Minibinder variants against an Acidobacteriaceae RES family NAD+ phosphorylase

The target was a RES family NAD+ phosphorylase from Acidobacteriaceae.

Target sequence, possibly a single domain of the protein: MQVWRLCSQKYLSSAFSGIGGMYASRRWNEKGNLIVYTATSRALAAMEYFVNLEPNQAPNDLTMLEAHVPDAEVEQLDLSLLPRNWFEIDNRECQKIGTAWLKSRRSVGLKVPSVPIRGDWNVLLNPSHPDFKQVSITSQEPFFYDERMFRKR

Starting binder sequence: NLKGLTLKERVQEIMKQRLIKDGYEEKVIDIVIEALKKVVDENPKEAQEIDEDPKNFDAFFEEMISQ

In silico complex, binder last:
Amino acid sequence: MQVWRLCSQKYLSSAFSGIGGMYASRRWNEKGNLIVYTATSRALAAMEYFVNLEPNQAPNDLTMLEAHVPDAEVEQLDLSLLPRNWFEIDNRECQKIGTAWLKSRRSVGLKVPSVPIRGDWNVLLNPSHPDFKQVSITSQEPFFYDERMFRKR
Amino acid sequence: NLKGLTLKERVQEIMKQRLIKDGYEEKVIDIVIEALKKVVDENPKEAQEIDEDPKNFDAFFEEMISQ
């Protein structure tokens, strides 16, 4: 399957290192864990990045990365296991679920629901998985948000 | 013990010592250092700034992990 991730051009070589998870908790990881957040489309990758931008900033150094992950290496999260409030910003249950998946090393990828675009999927990747080397970057293209996205209305 | 090292080697040691202070496992530090080496190799201005003042690594690192 194909996955997408936006990052600054300056940090392209570390984009799939998962180093941010060592120093910050996010929705699906506790601090101290290598993890890569990817999306199942370019549009979703752009939206996921956009919701975390500081207001009134239009980045001009972004690159859209496309990667291939073997389908057999991607597990899907059973949504029936999610708490009712899983979409809350500081949801510790989602962090525990993702961290347990990382530590189990049962798959390279975990398909998880998106909050910004409900019904769509992100894919978590585990850089510590022994088969992570099967993830390959297949495209790197400059990306620009449409300036109308940053206009005050 | 940075005498006799190249710019790259000095910067790598600065980064390693900073990450050791965070108390992570050696395997984790090795993965992180490998990623940082690649980024620093592609960013010679940042490498020179870190070599001149090790505190410049903190700003560089915070920007990288926020990606």

All structures and binding changes described here were predicted by a model, not measured.

1. V28A, F60L and F61Y, made together on the starting design, reduced predicted binding. The binder's V28 had rested on target M22, F60 on target K10 and Y11, and F61 on target I19 and Y23. The variant could not be placed reliably. Shrinking two hydrophobic side chains and adding a hydroxyl to another may have loosened the fit, and the starting design remained the current lead.

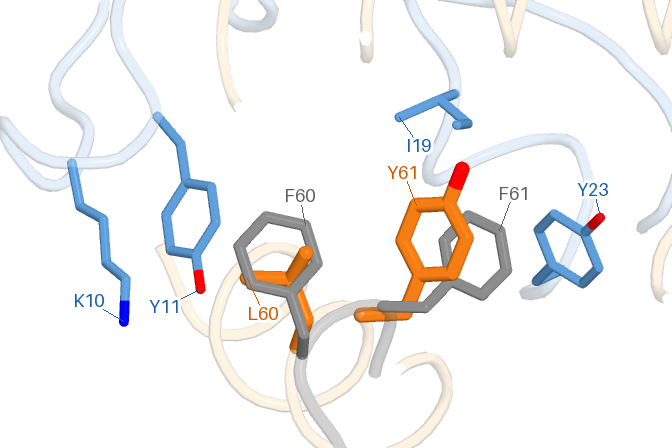
F61Y and F60L overlaid on the earlier pose near target K10, Y11, I19 and Y23, with old side chains gray, new ones orange and target residues blue. Here and below, any dashes link polar atoms that lie close in one sampled model; only those that persist from model to model count as bonds in the text.

2. Y24V, F60Y and E63Y improved predicted binding, and this variant became the current lead. In a binder loop, V24 still touched target M22 but gave up the tyrosine's hydrogen bond to that residue's backbone and its packing on target Y23. In helix 4, Y60 stayed against target Y11, while position 63 traded a salt bridge to target K10 and a hydrogen bond to Y11 for packing on S8 and Y11. Elsewhere, binder V28 reached target L34, while binder V39 and E46 lost interactions. With so much given up, the contacts did not readily explain the gain.

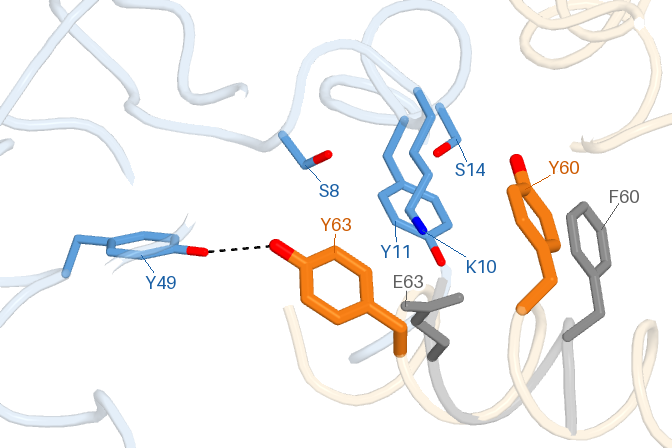
E63Y and F60Y with target S8, K10, Y11, S14 and Y49.

3. Adding K21E and Y63M was expected to help, and both swaps were carried into the current lead. Binder position 21, in helix 1, had no stable contact with the target before or after. M63 kept the packing on target Y11 but left S8. Binder E46 regained its salt bridge with target K10, and binder M64 lost contact with target I19. A flexible methionine may have suited the Y11 ring better, though its effect could not be separated from the charge reversal at 21.

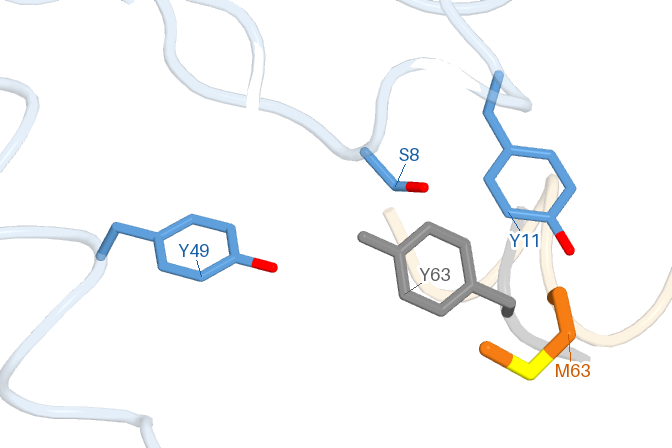
Y63M with target S8, Y11 and Y49.

4. With L36P, E46V and M64Q, predicted binding fell sharply. In the current lead, L36 lay against target S14, E46 paired with target K10, and M64 covered target Y11 and S14. No dependable complex emerged for the variant. Any of the swaps could have been responsible, since proline disrupts helices, valine cannot form a salt bridge, and glutamine is more polar than methionine.

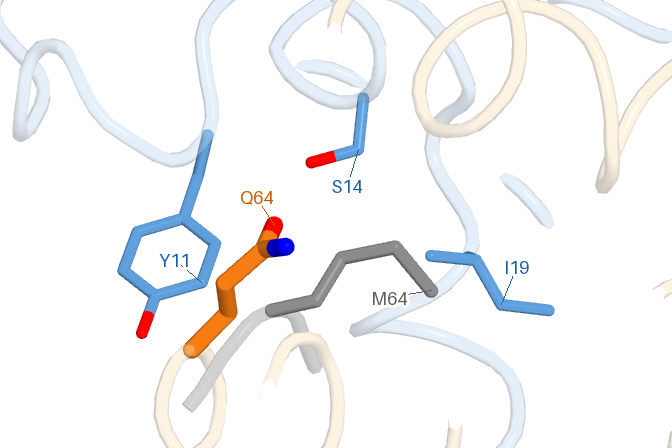
M64Q superimposed on the earlier pose, beside target Y11, S14 and I19.

5. Q67N alone was expected to hurt badly. The binder's terminal glutamine had packed against target Y11, hydrogen-bonded to the backbone of target S8, and used its own backbone to bond with target R5. Asparagine offers the same amide on a chain one carbon shorter, so lost reach was a plausible cause, although the variant's position on the target was too uncertain to confirm it.

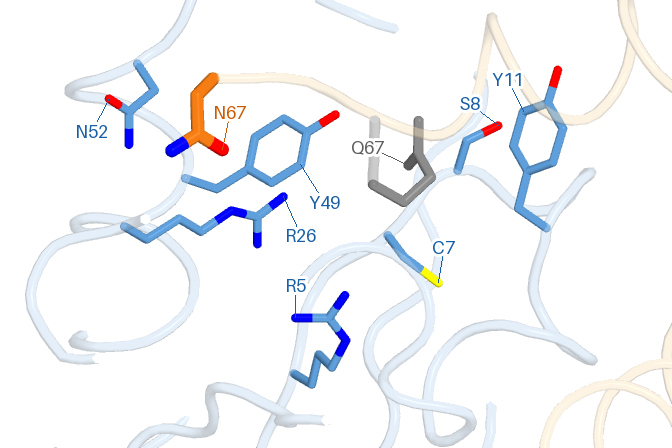
Q67N laid onto the earlier pose among target R5, C7, S8 and Y11.

6. The single swap K27G greatly reduced predicted binding. Binder K27, in helix 2, had sat near the similarly positive target R105, so removing its charge might have seemed useful. Instead, the model no longer settled on a binding arrangement. The contacts did not account for this, but glycine's flexibility may have destabilized the helix.

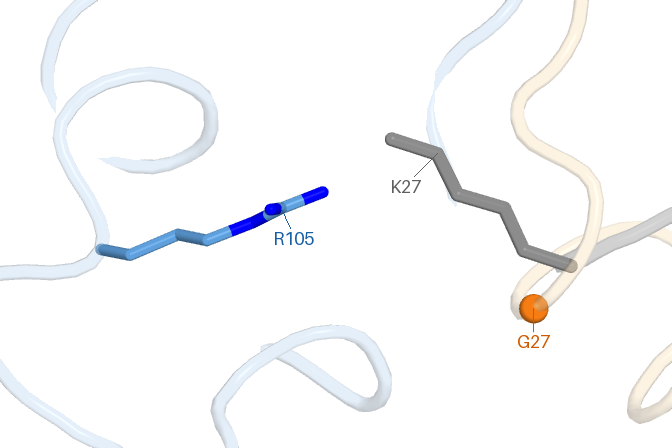
K27G with target R105.

7. Pairing E46Q with F61N left predicted binding much reduced. Binder E46 had formed the salt bridge to target K10, and binder F61 had leaned on target Y23. The variant gave no trustworthy view of its contacts. Neutral glutamine would weaken the attraction to lysine, and a small polar asparagine would poorly replace an aromatic ring, so either loss could have mattered.

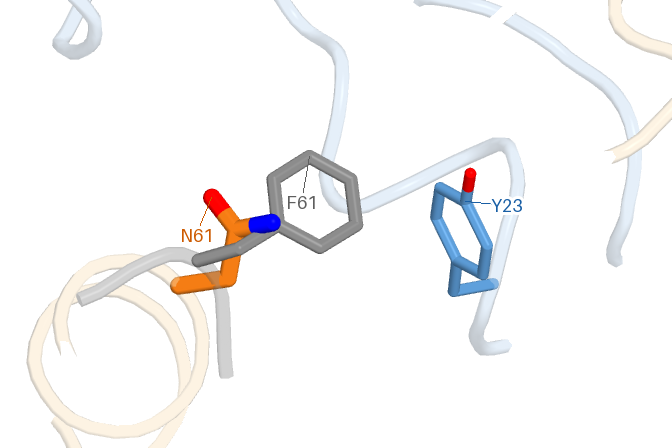
F61N placed on the earlier pose next to target Y23.

8. E42L caused a large drop in predicted binding. From helix 2, the binder's glutamate had touched target S13 and hydrogen-bonded to its backbone. A leucine side chain cannot make that bond, and the variant had no convincing placement. This suggested that the surface around S13 needed a polar partner.

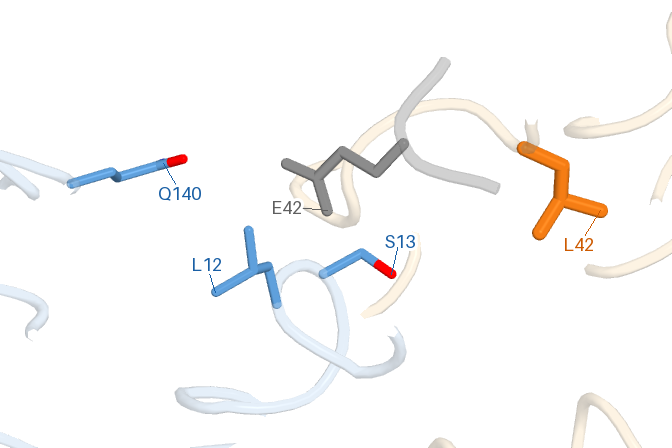
E42L overlaid on the earlier pose with target L12, S13 and Q140.

9. L19F and M63V together were expected to hurt considerably. Binder L19, in helix 1, had only grazed target I19 and Y23, while binder M63 had rested on target Y11. The new contacts could not be established. Phenylalanine may have crowded its neighbors, or the short, branched valine may have fallen short of Y11 and suited helix 4 poorly.

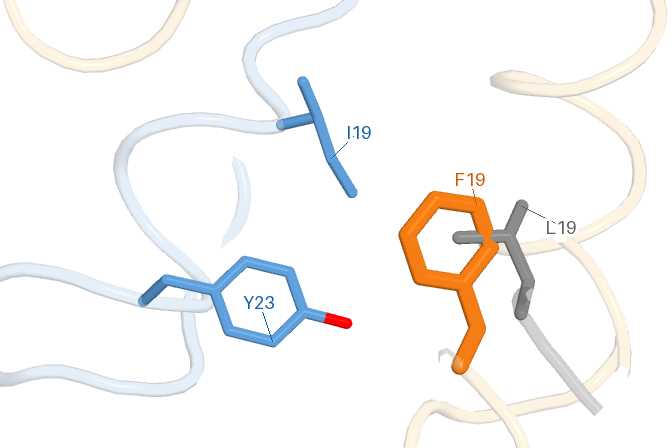
Binder swap L19F with target I19 and Y23.

10. For K27G, E46N and M64Y, predicted binding was far below that of the current lead. The swaps removed the lysine near target R105, the acid paired with target K10, and the methionine against target Y11 and S14. No clear binding mode remained. Because K27G had been damaging alone, the result said little about the other two swaps.

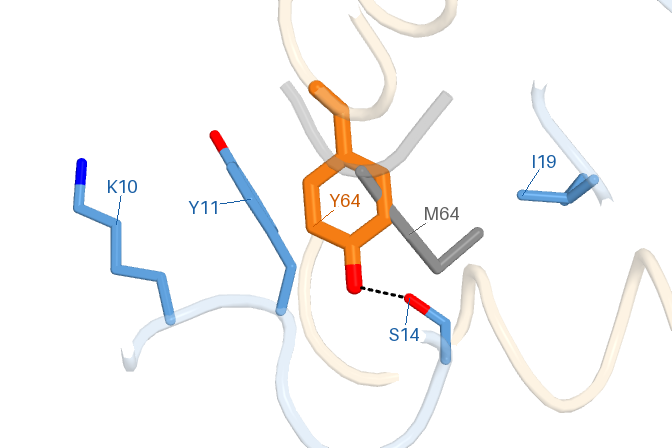
M64Y with target K10, Y11, S14 and I19.

11. S66A strongly reduced predicted binding. Binder S66, at the end of helix 4, had merely brushed target R26, yet the alanine variant could not be positioned with confidence. So slight a contact did not explain the loss. The serine hydroxyl might have helped organize the binder's terminus beside Q67.

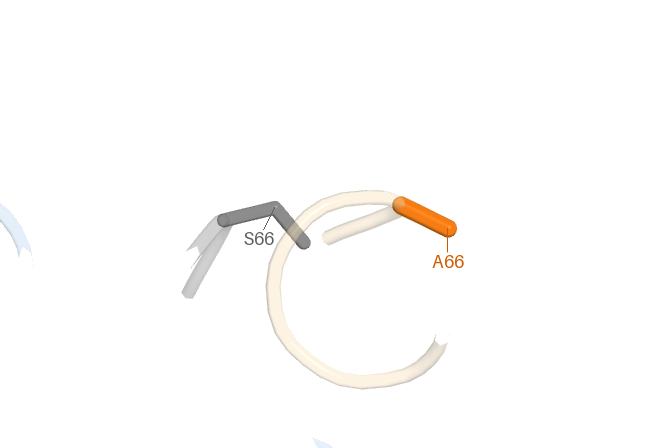
S66A on the earlier pose, with no target residue near enough to draw.

12. Combining D22Y and F61W was expected to hurt severely. Both binder residues had packed against target Y23, and D22 had also hydrogen-bonded to it. Two bulkier side chains may have overfilled the space around that tyrosine while removing its carboxylate partner, but there was no reliable structure in which to check.

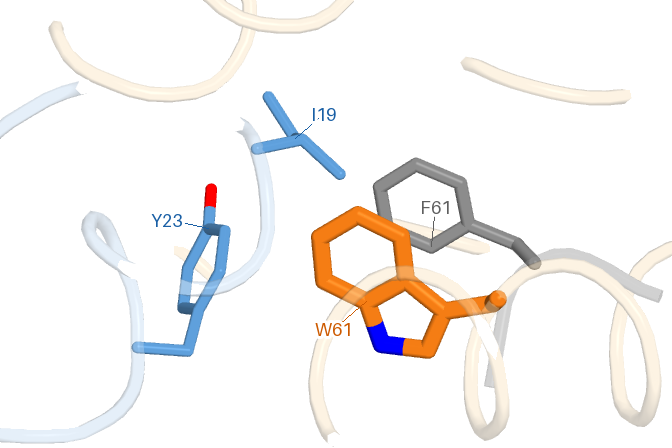
F61W with target I19 and Y23.

13. Y60F, a return to the starting residue, greatly improved predicted binding and joined the current lead. The ring stayed on target Y11, although the hydrogen bond that Y60 had been making to the backbone of target K10 disappeared. Contacts also changed along binder helix 2: V32 moved from target I19 to S17, L36 gained target I19, and V39 gained target Y11. Since only a hydroxyl had been removed, it probably cost more in fit or lost hydration than its bond repaid. In hindsight, variant 2 may have improved despite F60Y.

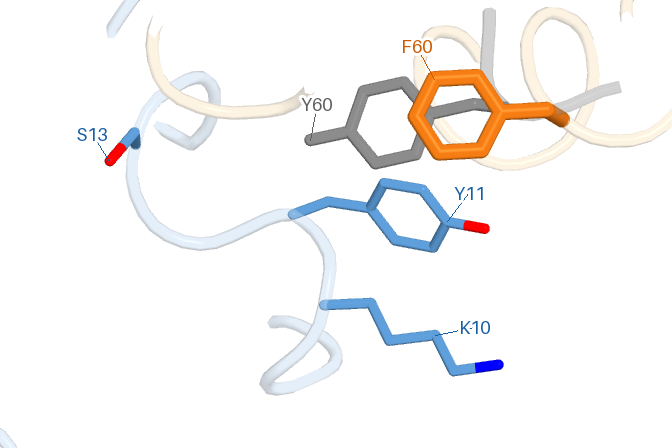
Y60F with target K10, Y11 and S13.

14. V24F, D58E and M64F lowered predicted binding by a wide margin. F24 added target Y23 to the existing M22 contact, and F64 spread from target Y11 onto S14 and I19, while position 58 still had no lasting contact. In binder helix 2, A35 gained target S14, V32 shifted from target S17 back to I19, and I31 lost target P127 and S128. The larger rings touched more of the target but may have pushed that helix out of its preferred seat.

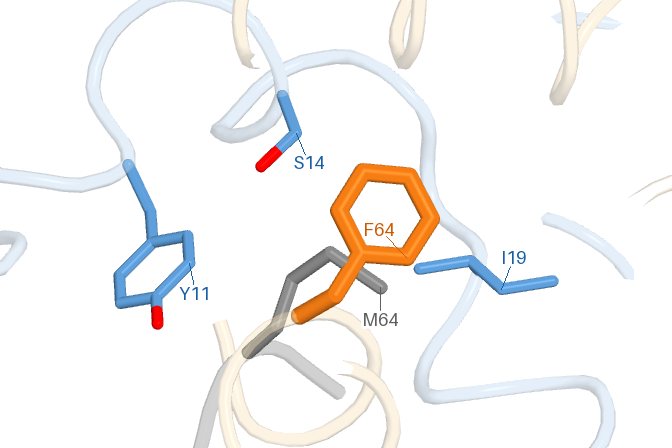
M64F with target Y11, S14 and I19.

15. V24A with E42Q was expected to hurt substantially. A24 barely reached target M22, where valine had packed, whereas Q42 preserved the hydrogen bond to target S13. Binder K27 bonded to the backbone of target S128 but approached the like-charged R105. As in variant 14, binder I31 left target P127 and S128, and binder V32 exchanged target S17 for I19. Weaker loop packing may have let helix 2 slip, though the lost charge at 42 could also have contributed.

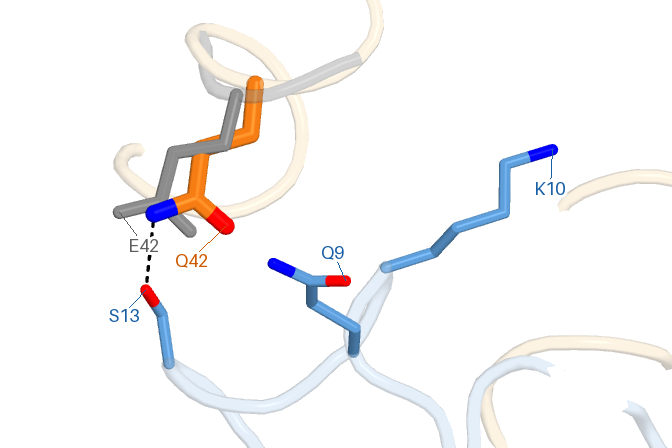
E42Q with target Q9, K10 and S13.

16. After K38Y, F60Y and F61Y, predicted binding was heavily reduced. Binder K38 had lightly touched target S13, while F60 and F61 had lain against target Y11 and Y23, respectively. The model found no credible arrangement for the variant. F60Y undid the favorable swap of variant 13, making it a likely contributor, but the other two tyrosines were never tested alone.

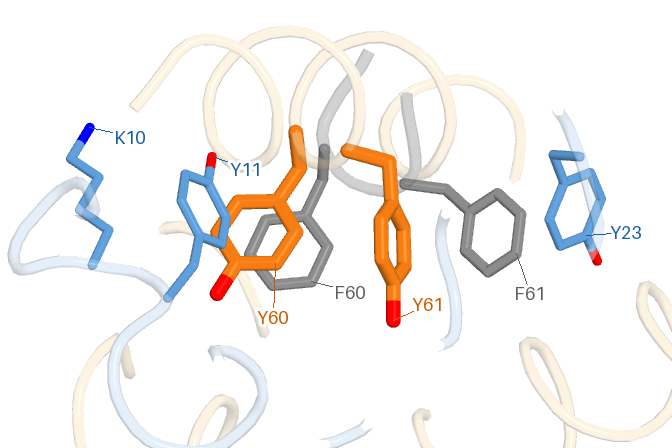
F61Y and F60Y superimposed on the earlier pose near target K10, Y11 and Y23.

17. L19I plus M64Y brought a steep decline in predicted binding. In the current lead, L19 packed against target Y23 and M64 against target Y11; where their replacements sat was uncertain. Isoleucine branches closer to the backbone and may have fitted helix 1 less well. Every variant with an aromatic residue at binder position 64 had fared poorly, though always alongside other swaps.

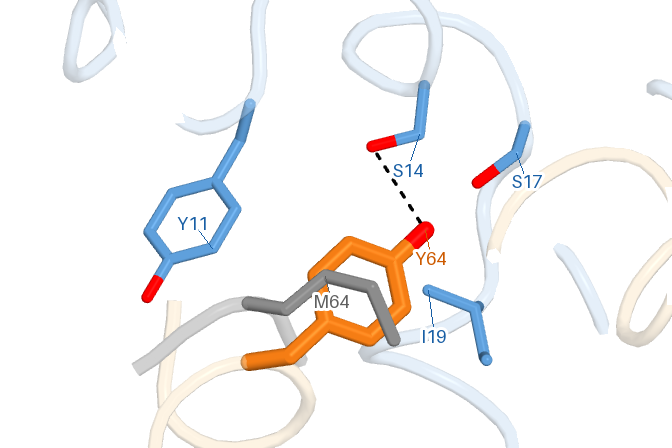
M64Y with target Y11, S14, S17 and I19.

18. V39F, E46Q and M64Q were expected to hurt a great deal. Binder V39 had nestled among target Y11, S13 and S14, where phenylalanine may have been too large. The other swaps removed the charge facing target K10 and put a polar amide where methionine had met Y11. With no well-defined complex and three simultaneous changes, the causes could not be separated.

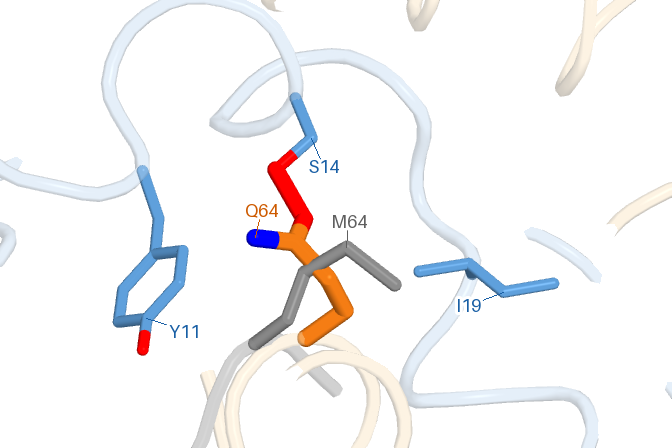
M64Q with target Y11, S14 and I19.

19. D22N and I65M sharply reduced predicted binding, leaving the current lead in place. Binder D22 had hydrogen-bonded to target Y23, and binder I65 had packed against target I19 and Y23. The variant's placement was unresolved. Asparagine may have accepted the hydrogen bond less well than aspartate, or methionine may have lacked the compact shape that suited this patch.

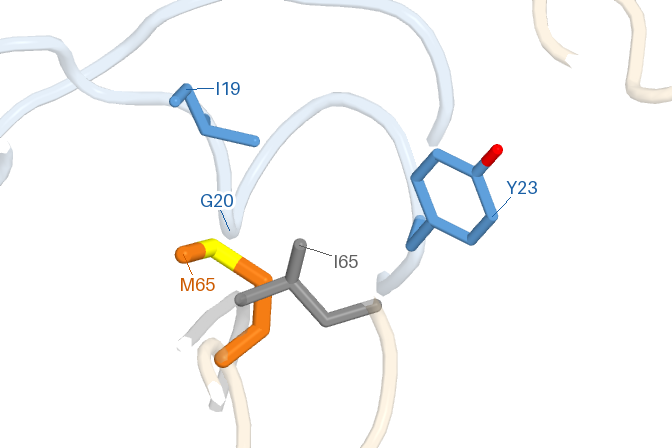
I65M with target I19, G20 and Y23.

The best design overall was variant 13, whose predicted binding was far better than the starting design's and whose interface was modelled with confidence. It carried K21E, Y24V and E63M, with position 60 back at phenylalanine.

Final binder sequence: NLKGLTLKERVQEIMKQRLIEDGVEEKVIDIVIEALKKVVDENPKEAQEIDEDPKNFDAFFEMMISQ

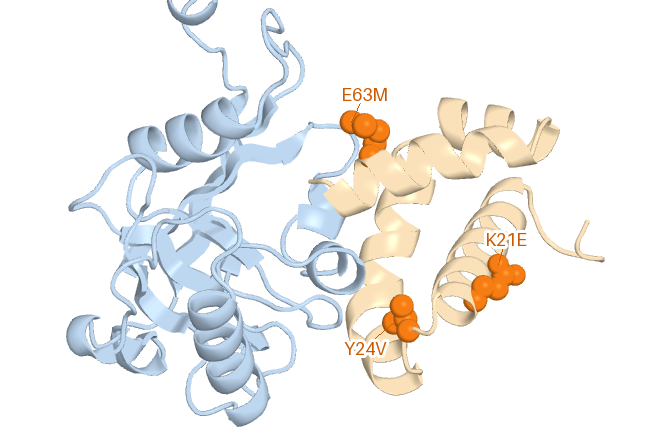
The final complex, with the target pale blue, the binder pale orange and side chains that differ from the start shown as orange spheres.

The predictions favored a binder that covered two target tyrosines with mostly hydrophobic side chains. Target Y11 was surrounded by binder V39, F60, M63, M64 and Q67, and the clearest preference there was for phenylalanine over tyrosine at 60. Target Y23 was met by binder L19, F61 and I65, with a hydrogen bond from D22. Medium-sized aliphatic residues at binder positions 24, 28, 31, 32 and 36 covered the surface formed by target S17, I19, M22, L34, P127 and S128.

Among the polar contacts, the predictions favored glutamate over leucine at binder 42, facing target S13, and the full length of glutamine at binder 67, facing target R5 and S8. The best design also kept binder N43 and the acidic E46 against target K10, though neither was tested alone. Single swaps argued against glycine at binder 27 and alanine at 66, despite little direct contact there. Combined swaps argued more tentatively against proline in helix 2, much larger or smaller residues than valine at 24, added bulk at 22 or 39, replacing F61, and aromatic or polar residues at 64. Overall, side chains that fitted without crowding seemed to serve predicted binding better than extra contacts did.